# A minibinder against a bacterial metal/formaldehyde-sensitive repressor

The surface this binder covers is mostly helical: a strip of nonpolar side chains bordered by charged ones. It belongs to a bacterial metal/formaldehyde-sensitive transcriptional repressor, and the 89-residue minibinder lays its second and third helices along it. All structures here are modeled, so every effect on binding is a prediction, not a measurement.

Target sequence: MAHTIHSKKQLLTRVRRIKGQAEALERALDDEKECSAVLQQIAAIRGAINGLMSEVMEGYIREHLSPDVPEQQRNEDLEKLVSVIRSYLK

Starting binder: PSLRERLASVYARLLRRVRPELDPIHYRLIRATIEIMQENAEDDDELEFGAHFVVKIVGAVAEFYPGNTEFQQAVRDFKRAVRRALRAR

The two are predicted to dock like this:
Amino acid sequence: MAHTIHSKKQLLTRVRRIKGQAEALERALDDEKECSAVLQQIAAIRGAINGLMSEVMEGYIREHLSPDVPEQQRNEDLEKLVSVIRSYLK
Amino acid sequence: PSLRERLASVYARLLRRVRPELDPIHYRLIRATIEIMQENAEDDDELEFGAHFVVKIVGAVAEFYPGNTEFQQAVRDFKRAVRRALRAR
């Protein structure tokens, strides 16, 4: 996957946020926090992962589905993306 | 009408308007994404997630068409229609 330095910085920022949220979840479990608080933290991490997924998909579209890419390659990459979207939602 | 039905109408309008303007591969991506999101949603929260996801995909595709005023207007109208449908939940 080829991507610009700008795209890489945006993705790593999201990953670092998710790492921090996972660390906070670990501490909440160690501190034996209430189940409702833990569930809310899990839900927040799911939302952050959805944001990361969307950002990576936007980059994929820019790089792999550009009209500048040969149609045969774009067809293959389209089918890969559609398969990933379908799998992600199951 | 349900949120599912309202969104289906919004998506159908988008697809009709963009079909003549888009590269077939871009059109197929948008159509497939819509179908997946509508097919897999089990409640209104998932329908809302799907609508926002389609908006992002359409936005990324729109970057390839900066001078296509018909497509750009269709995208703006679509975003407005999605917001309206979601507010009426």

Each mutant is compared with the parent, the best design up to that point. Changes are always made in the binder, and the residues they contact belong to the target.

## Along the two binding helices

The first mutant has glutamine in place of Asn40 and leucine in place of Phe64. Asn40 grazes target Leu89 and Lys90, while Phe64 lies against Ile61, Arg62, Leu65, Ser66 and Pro67. Predicted binding is about the same, and the parent stays. Gln40 hydrogen-bonds to the backbone of Arg86, but Leu64 keeps only Arg62, so a gain may be offsetting a loss.

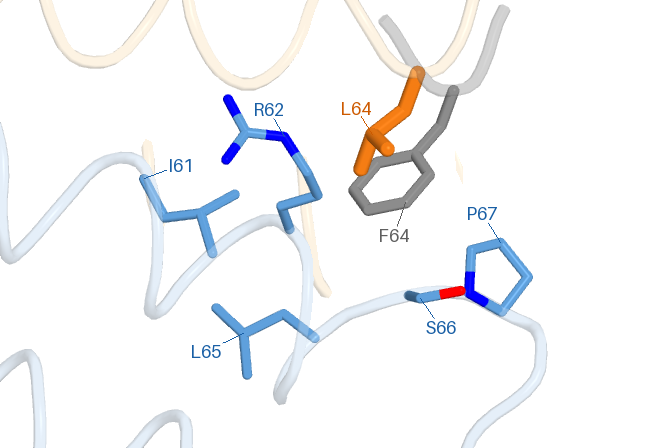
Leucine in place of Phe64 near target Ile61, Arg62 and Pro67, with the old side chain gray, the new one orange and target residues blue. Throughout, dashed lines are the polar contacts of just the one model drawn; only those that persist from model to model count as bonds in the text.

Next come lysine in place of Arg28 and leucine in place of Ile36. Arg28 hydrogen-bonds to target Asn75, pairs with Glu79 and touches Leu78; Ile36 rests on Ile85, Arg86 and Leu89. The calculation has no real preference, so neither change is kept. Lys28 retains only Leu78, and Leu36 lets go of Leu89, suggesting that the lost contacts are dispensable.

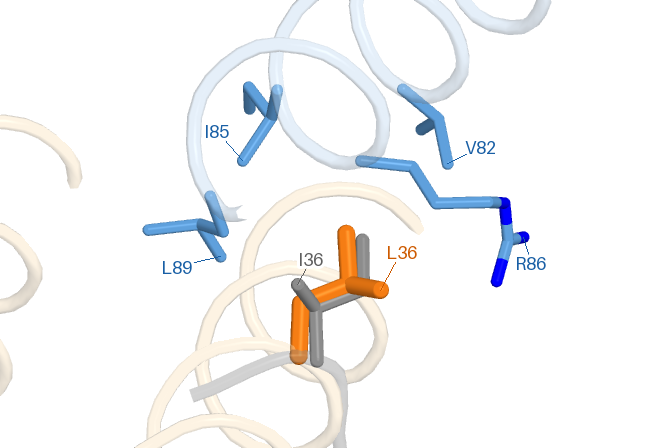
Leucine in place of Ile36, beside target Ile85, Arg86 and Leu89.

Another mutant combines serine in place of Ile25, isoleucine in place of Lys56 and leucine in place of Phe64. Ile25 sits against target Arg74, Asn75 and Leu78, Lys56 against Ser54, and Phe64 against the patch around Leu65. The combination is predicted to diminish binding sharply. Ile56 still meets Ser54, but Ser25 and Leu64 scarcely reach the target, and Arg28 loses its hydrogen bond. Shrinking two nonpolar side chains together probably leaves this end poorly packed.

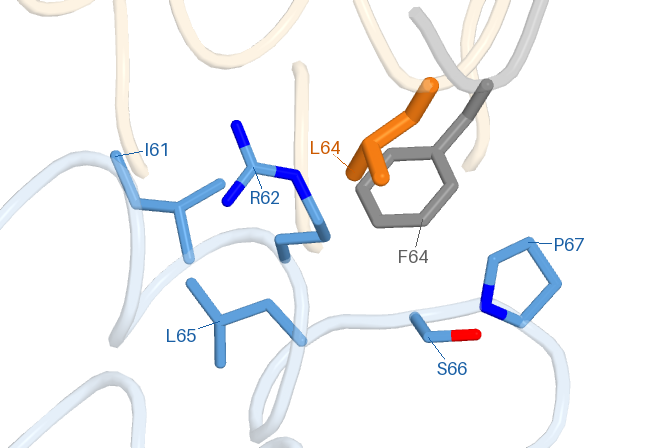
Leucine in place of Phe64, with target Ile61, Arg62 and Leu65.

Valine in place of Ile36 is paired with glutamine in place of Ala60. The isoleucine contacts target Ile85, Arg86 and Leu89, and the alanine Glu58 and Ile61. Predicted binding hardly moves, and the parent stands. Val36 falls short of Leu89, while Gln60 adds a hydrogen bond to the backbone of Ser54. A new hydrogen bond need not help, since polar groups give up water to form it.

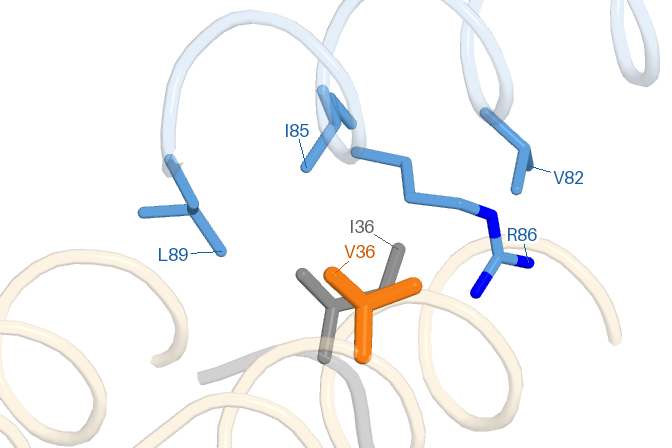
Valine in place of Ile36, facing target Ile85, Arg86 and Leu89.

Now consider lysine in place of Ala32, which touches target Val82, and histidine in place of Lys56, which touches Ser54. The calculation is indifferent, and both are left behind. Each keeps its neighbor, and His56 also hydrogen-bonds to the Ser54 backbone. Both positions appear to have room for different side chains.

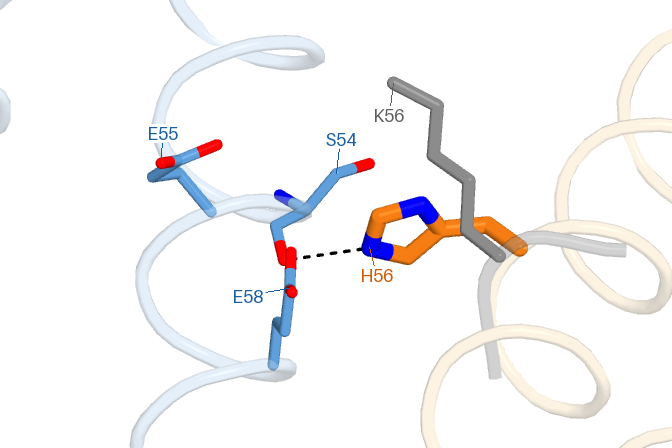
Histidine in place of Lys56, near target Ser54, Glu55 and Glu58.

## The nonpolar strip and its charged border

Binder Leu29 nestles among target Ile61, Leu78 and Leu81, and Ile36 covers Ile85, Arg86 and Leu89. A mutant with lysine in place of Leu29 and serine in place of Ile36 is strongly disfavored by the calculation. No reliable complex emerges, so new contacts cannot be read. Burying a charge and removing nonpolar bulk are both plausible causes.

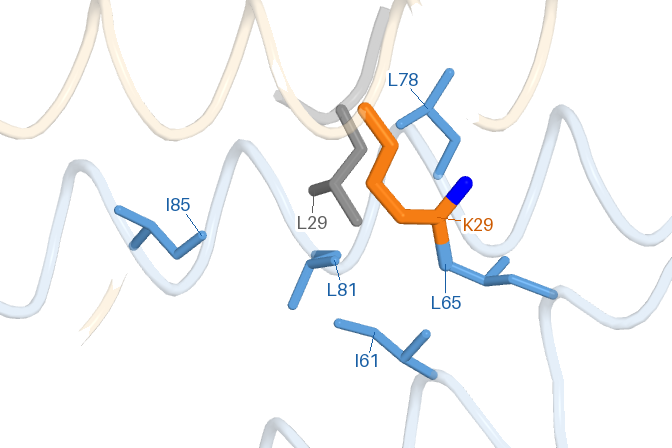
Lysine in place of Leu29, with target Ile61, Leu78 and Leu81.

The following mutant carries arginine in place of Lys56, the neighbor of target Ser54, and valine in place of Ile57, the neighbor of Ile61. It is predicted to boost binding and becomes the parent. Arg56 forms salt bridges with Glu55 and Glu58, despite approaching the like-charged target Arg14, and Val57 touches Met57 as well as Ile61. Arginine's broad charged tip suits paired glutamates, though the valine may share the credit.

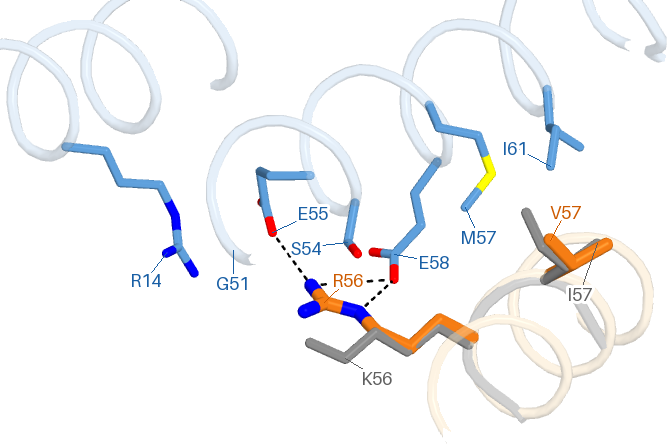
Arginine in place of Lys56 and valine in place of Ile57, with target Glu55, Met57, Glu58 and Ile61.

Three aromatic residues then change together: tyrosine in place of Phe49, tyrosine in place of Phe53 and leucine in place of Phe64. Phe49 contacts target Asn50 and Leu89, Phe53 contacts Met57 and Ile85, and Phe64 spans Ile61, Arg62 and Leu65 through Pro67. The calculation disfavors this mutant. Tyr53 gains Tyr88, but Tyr49 loses Asn50, Leu64 holds only Arg62, and Arg56 parts from Glu55. The losses seem to outweigh the gain.

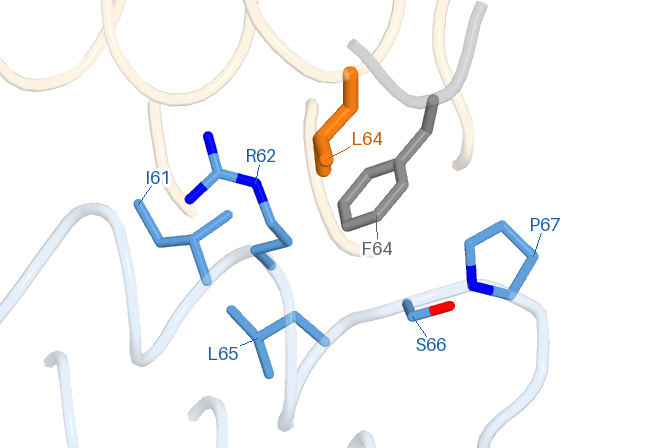
Leucine in place of Phe64, alongside target Arg62, Leu65 and Pro67.

Binder Glu63 forms a salt bridge with target Arg62, which Phe64 also covers. Aspartate in place of Glu63, with leucine in place of Phe64, is predicted to diminish binding. Asp63 loses the bridge and lies near the like-charged Glu58, and Leu64 again touches only Arg62. Both replacements may simply be too short.

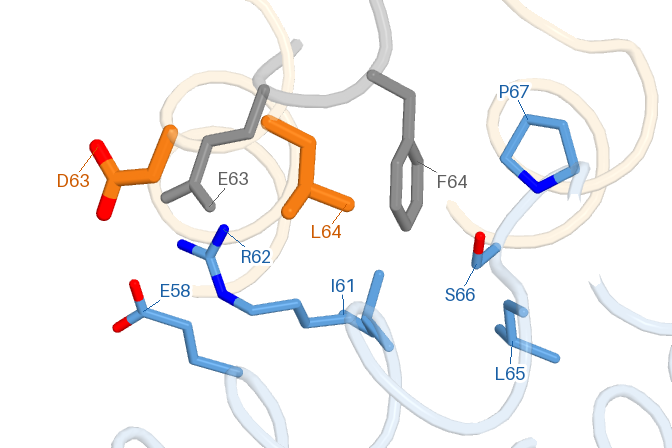
Aspartate in place of Glu63 and leucine in place of Phe64, with target Glu58, Arg62 and Leu65.

Take isoleucine in place of Phe53 and leucine in place of Arg56. The ring rests on target Met57 and Ile85, and the arginine bridges to Glu55 and Glu58. Predicted binding stays level, and the parent is retained. Ile53 shifts to target Met53 and Tyr88, while Leu56 lies on Ser54 and Met57. New nonpolar contacts may compensate for the salt bridges, which are apparently not essential.

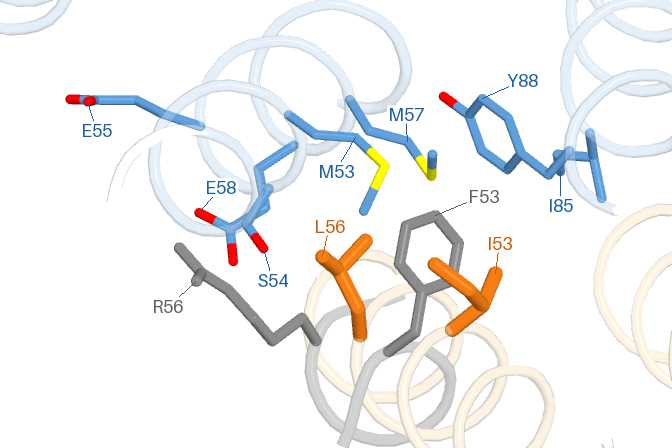
Isoleucine in place of Phe53 and leucine in place of Arg56, with target Met53, Ser54, Met57 and Tyr88.

Tyrosine in place of Leu29 and tryptophan in place of Phe64 enlarge two residues that both contact target Ile61. This pair is predicted to diminish binding greatly, and the model finds no dependable placement for the binder. Crowding is a reasonable guess, but either ring could be responsible.

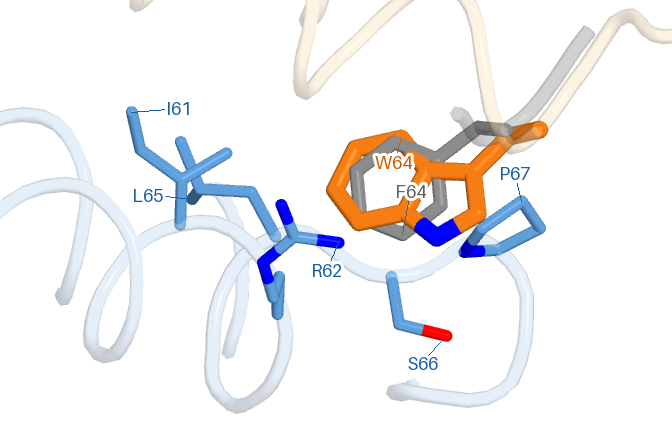
Tryptophan in place of Phe64, with target Ile61, Leu65 and Pro67.

With valine in place of Leu29 and asparagine in place of Arg56, the residues serving the target's Ile61, Leu78 and Leu81 cluster and its glutamate pair both get smaller. The mutant is disfavored by the calculation. Val29 touches Leu65 and Leu78 but misses Ile61 and Leu81; Asn56 hydrogen-bonds to Ser54 but forms no salt bridge. Looser packing probably adds to the loss of charge pairing.

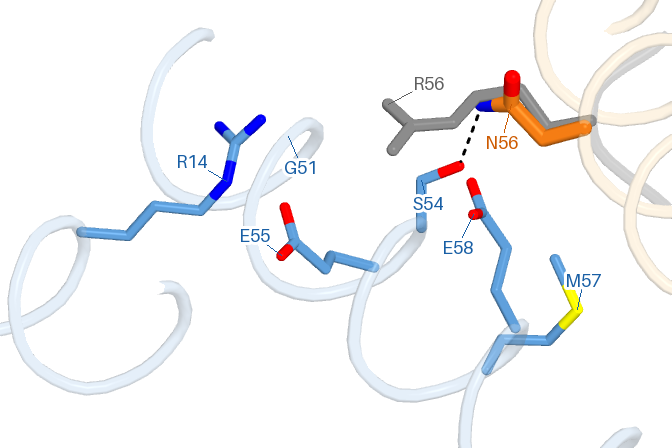
Asparagine in place of Arg56, beside target Ser54, Glu55 and Glu58.

A further mutant has aspartate in place of Ile25, tryptophan in place of Arg28 and asparagine in place of Arg56. Ile25 and Arg28 both contact target Asn75 and Leu78, while Arg56 pairs with the glutamates. The calculation disfavors it heavily. Asp25 gains a salt bridge with Arg74 but abandons Leu78, Trp28 lies on Leu78 and Val82 without the Asn75 hydrogen bond, and Asn56 merely touches Glu58. As with serine, a small polar residue at 25 may be a poor substitute for nonpolar packing.

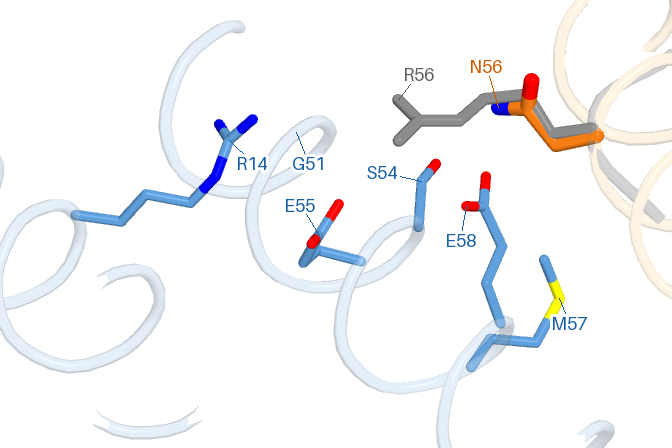
Asparagine in place of Arg56, with target Ser54, Met57 and Glu58.

## Around the target's C-terminus and back to the glutamates

Binder Met37 and Asn40 both touch target Leu89 in the parent. Alanine in place of Met37, together with glutamine in place of Asn40, is favored by the calculation, and both carry forward. Ala37 only brushes Leu89, Gln40 hydrogen-bonds to the Arg86 backbone, and binder Phe49 and Phe53 now meet Tyr88. The longer amide supplies reach, and removing methionine may let the target's end settle closer.

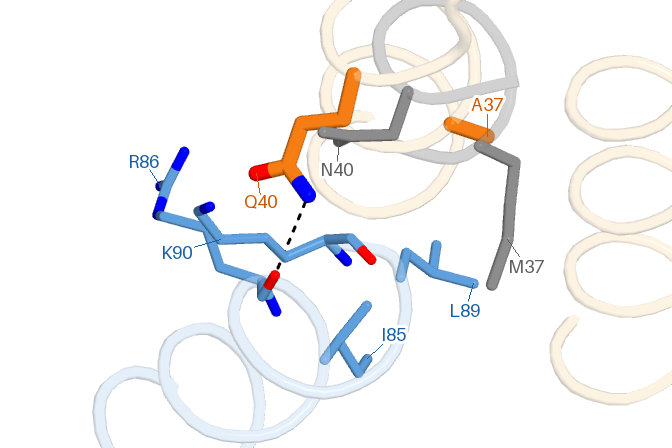
Alanine in place of Met37 and glutamine in place of Asn40, near target Arg86, Leu89 and Lys90.

Next are histidine in place of Phe49, leucine in place of Phe53 and isoleucine in place of Val57. Both rings touch target Tyr88 and Leu89, with Phe49 also on Asn50 and Phe53 on Met57 and Ile85; Val57 touches Met57. The set is predicted to boost binding, giving a new parent. His49 hydrogen-bonds to Tyr88, Leu53 keeps Met57, Tyr88 and Leu89, and the restored Ile57 reaches Ile61. A polar ring plausibly suits the tyrosine and asparagine here, although no change is tested alone.

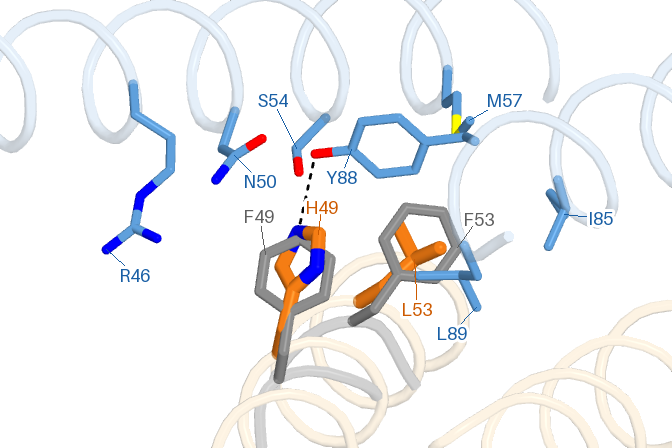
Histidine in place of Phe49 and leucine in place of Phe53, with target Asn50, Met57, Tyr88 and Leu89.

Glutamine in place of Arg28, tyrosine in place of Arg56 and aspartate in place of Glu63 alter the partners of target Asn75, the glutamate pair and Arg62, respectively. Together they are predicted to diminish binding, so the parent stays. Gln28 keeps only Leu78 and Tyr56 only Ser54, while Asp63 holds Arg62 but approaches Glu58. Lost polar contacts and added repulsion probably combine.

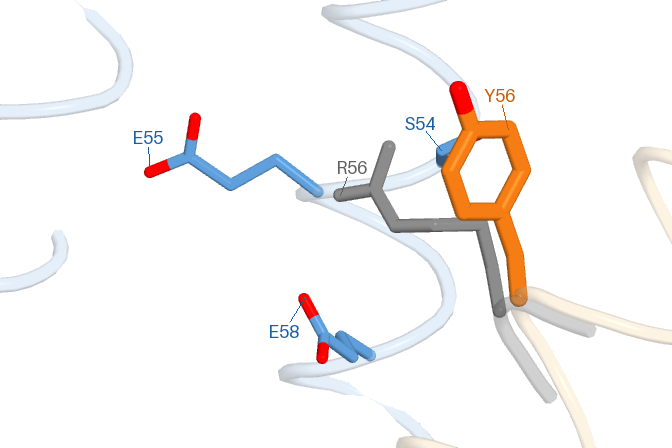
Tyrosine in place of Arg56, facing target Ser54, Glu55 and Glu58.

## The whole interface

The best design differs from the start by Ala37, Gln40, His49, Leu53 and Arg56. The calculation favors it by a wide margin and models its interface with confidence.

Final binder: PSLRERLASVYARLLRRVRPELDPIHYRLIRATIEIAQEQAEDDDELEHGAHLVVRIVGAVAEFYPGNTEFQQAVRDFKRAVRRALRAR

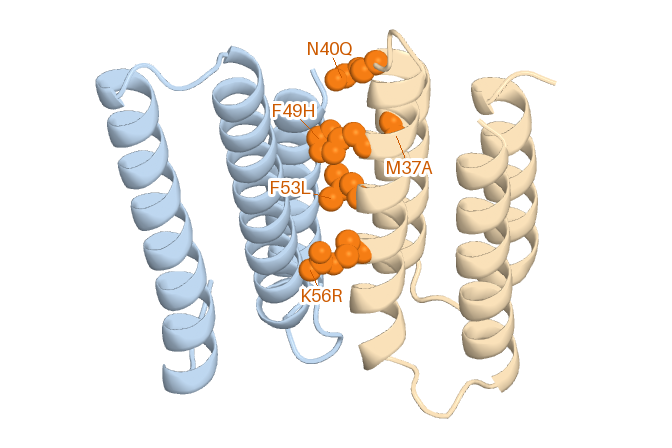
The final complex, with the target pale blue, the binder pale orange and side chains that differ from the start as orange spheres.

The predictions favor a well-fitted nonpolar center: binder Ile25 on target Leu78, Leu29 among Ile61, Leu78 and Leu81, a branched nonpolar residue at 36 on Ile85, Leu53 and Ile57 over Met57 and Ile61, and Phe64 across Leu65 and Pro67. At the border they favor polar side chains that reach their partners: Gln40 to the Arg86 backbone, His49 to Tyr88, Arg56 to Glu55 and Glu58, and Glu63 to Arg62. Positions 32 and 60 seem tolerant, and alanine suffices at 37.

The changes to avoid, judged always from combined mutants, are small polar residues at 25, a charge or a different size at 29, aspartate at 63, and replacement of the phenylalanine at 64.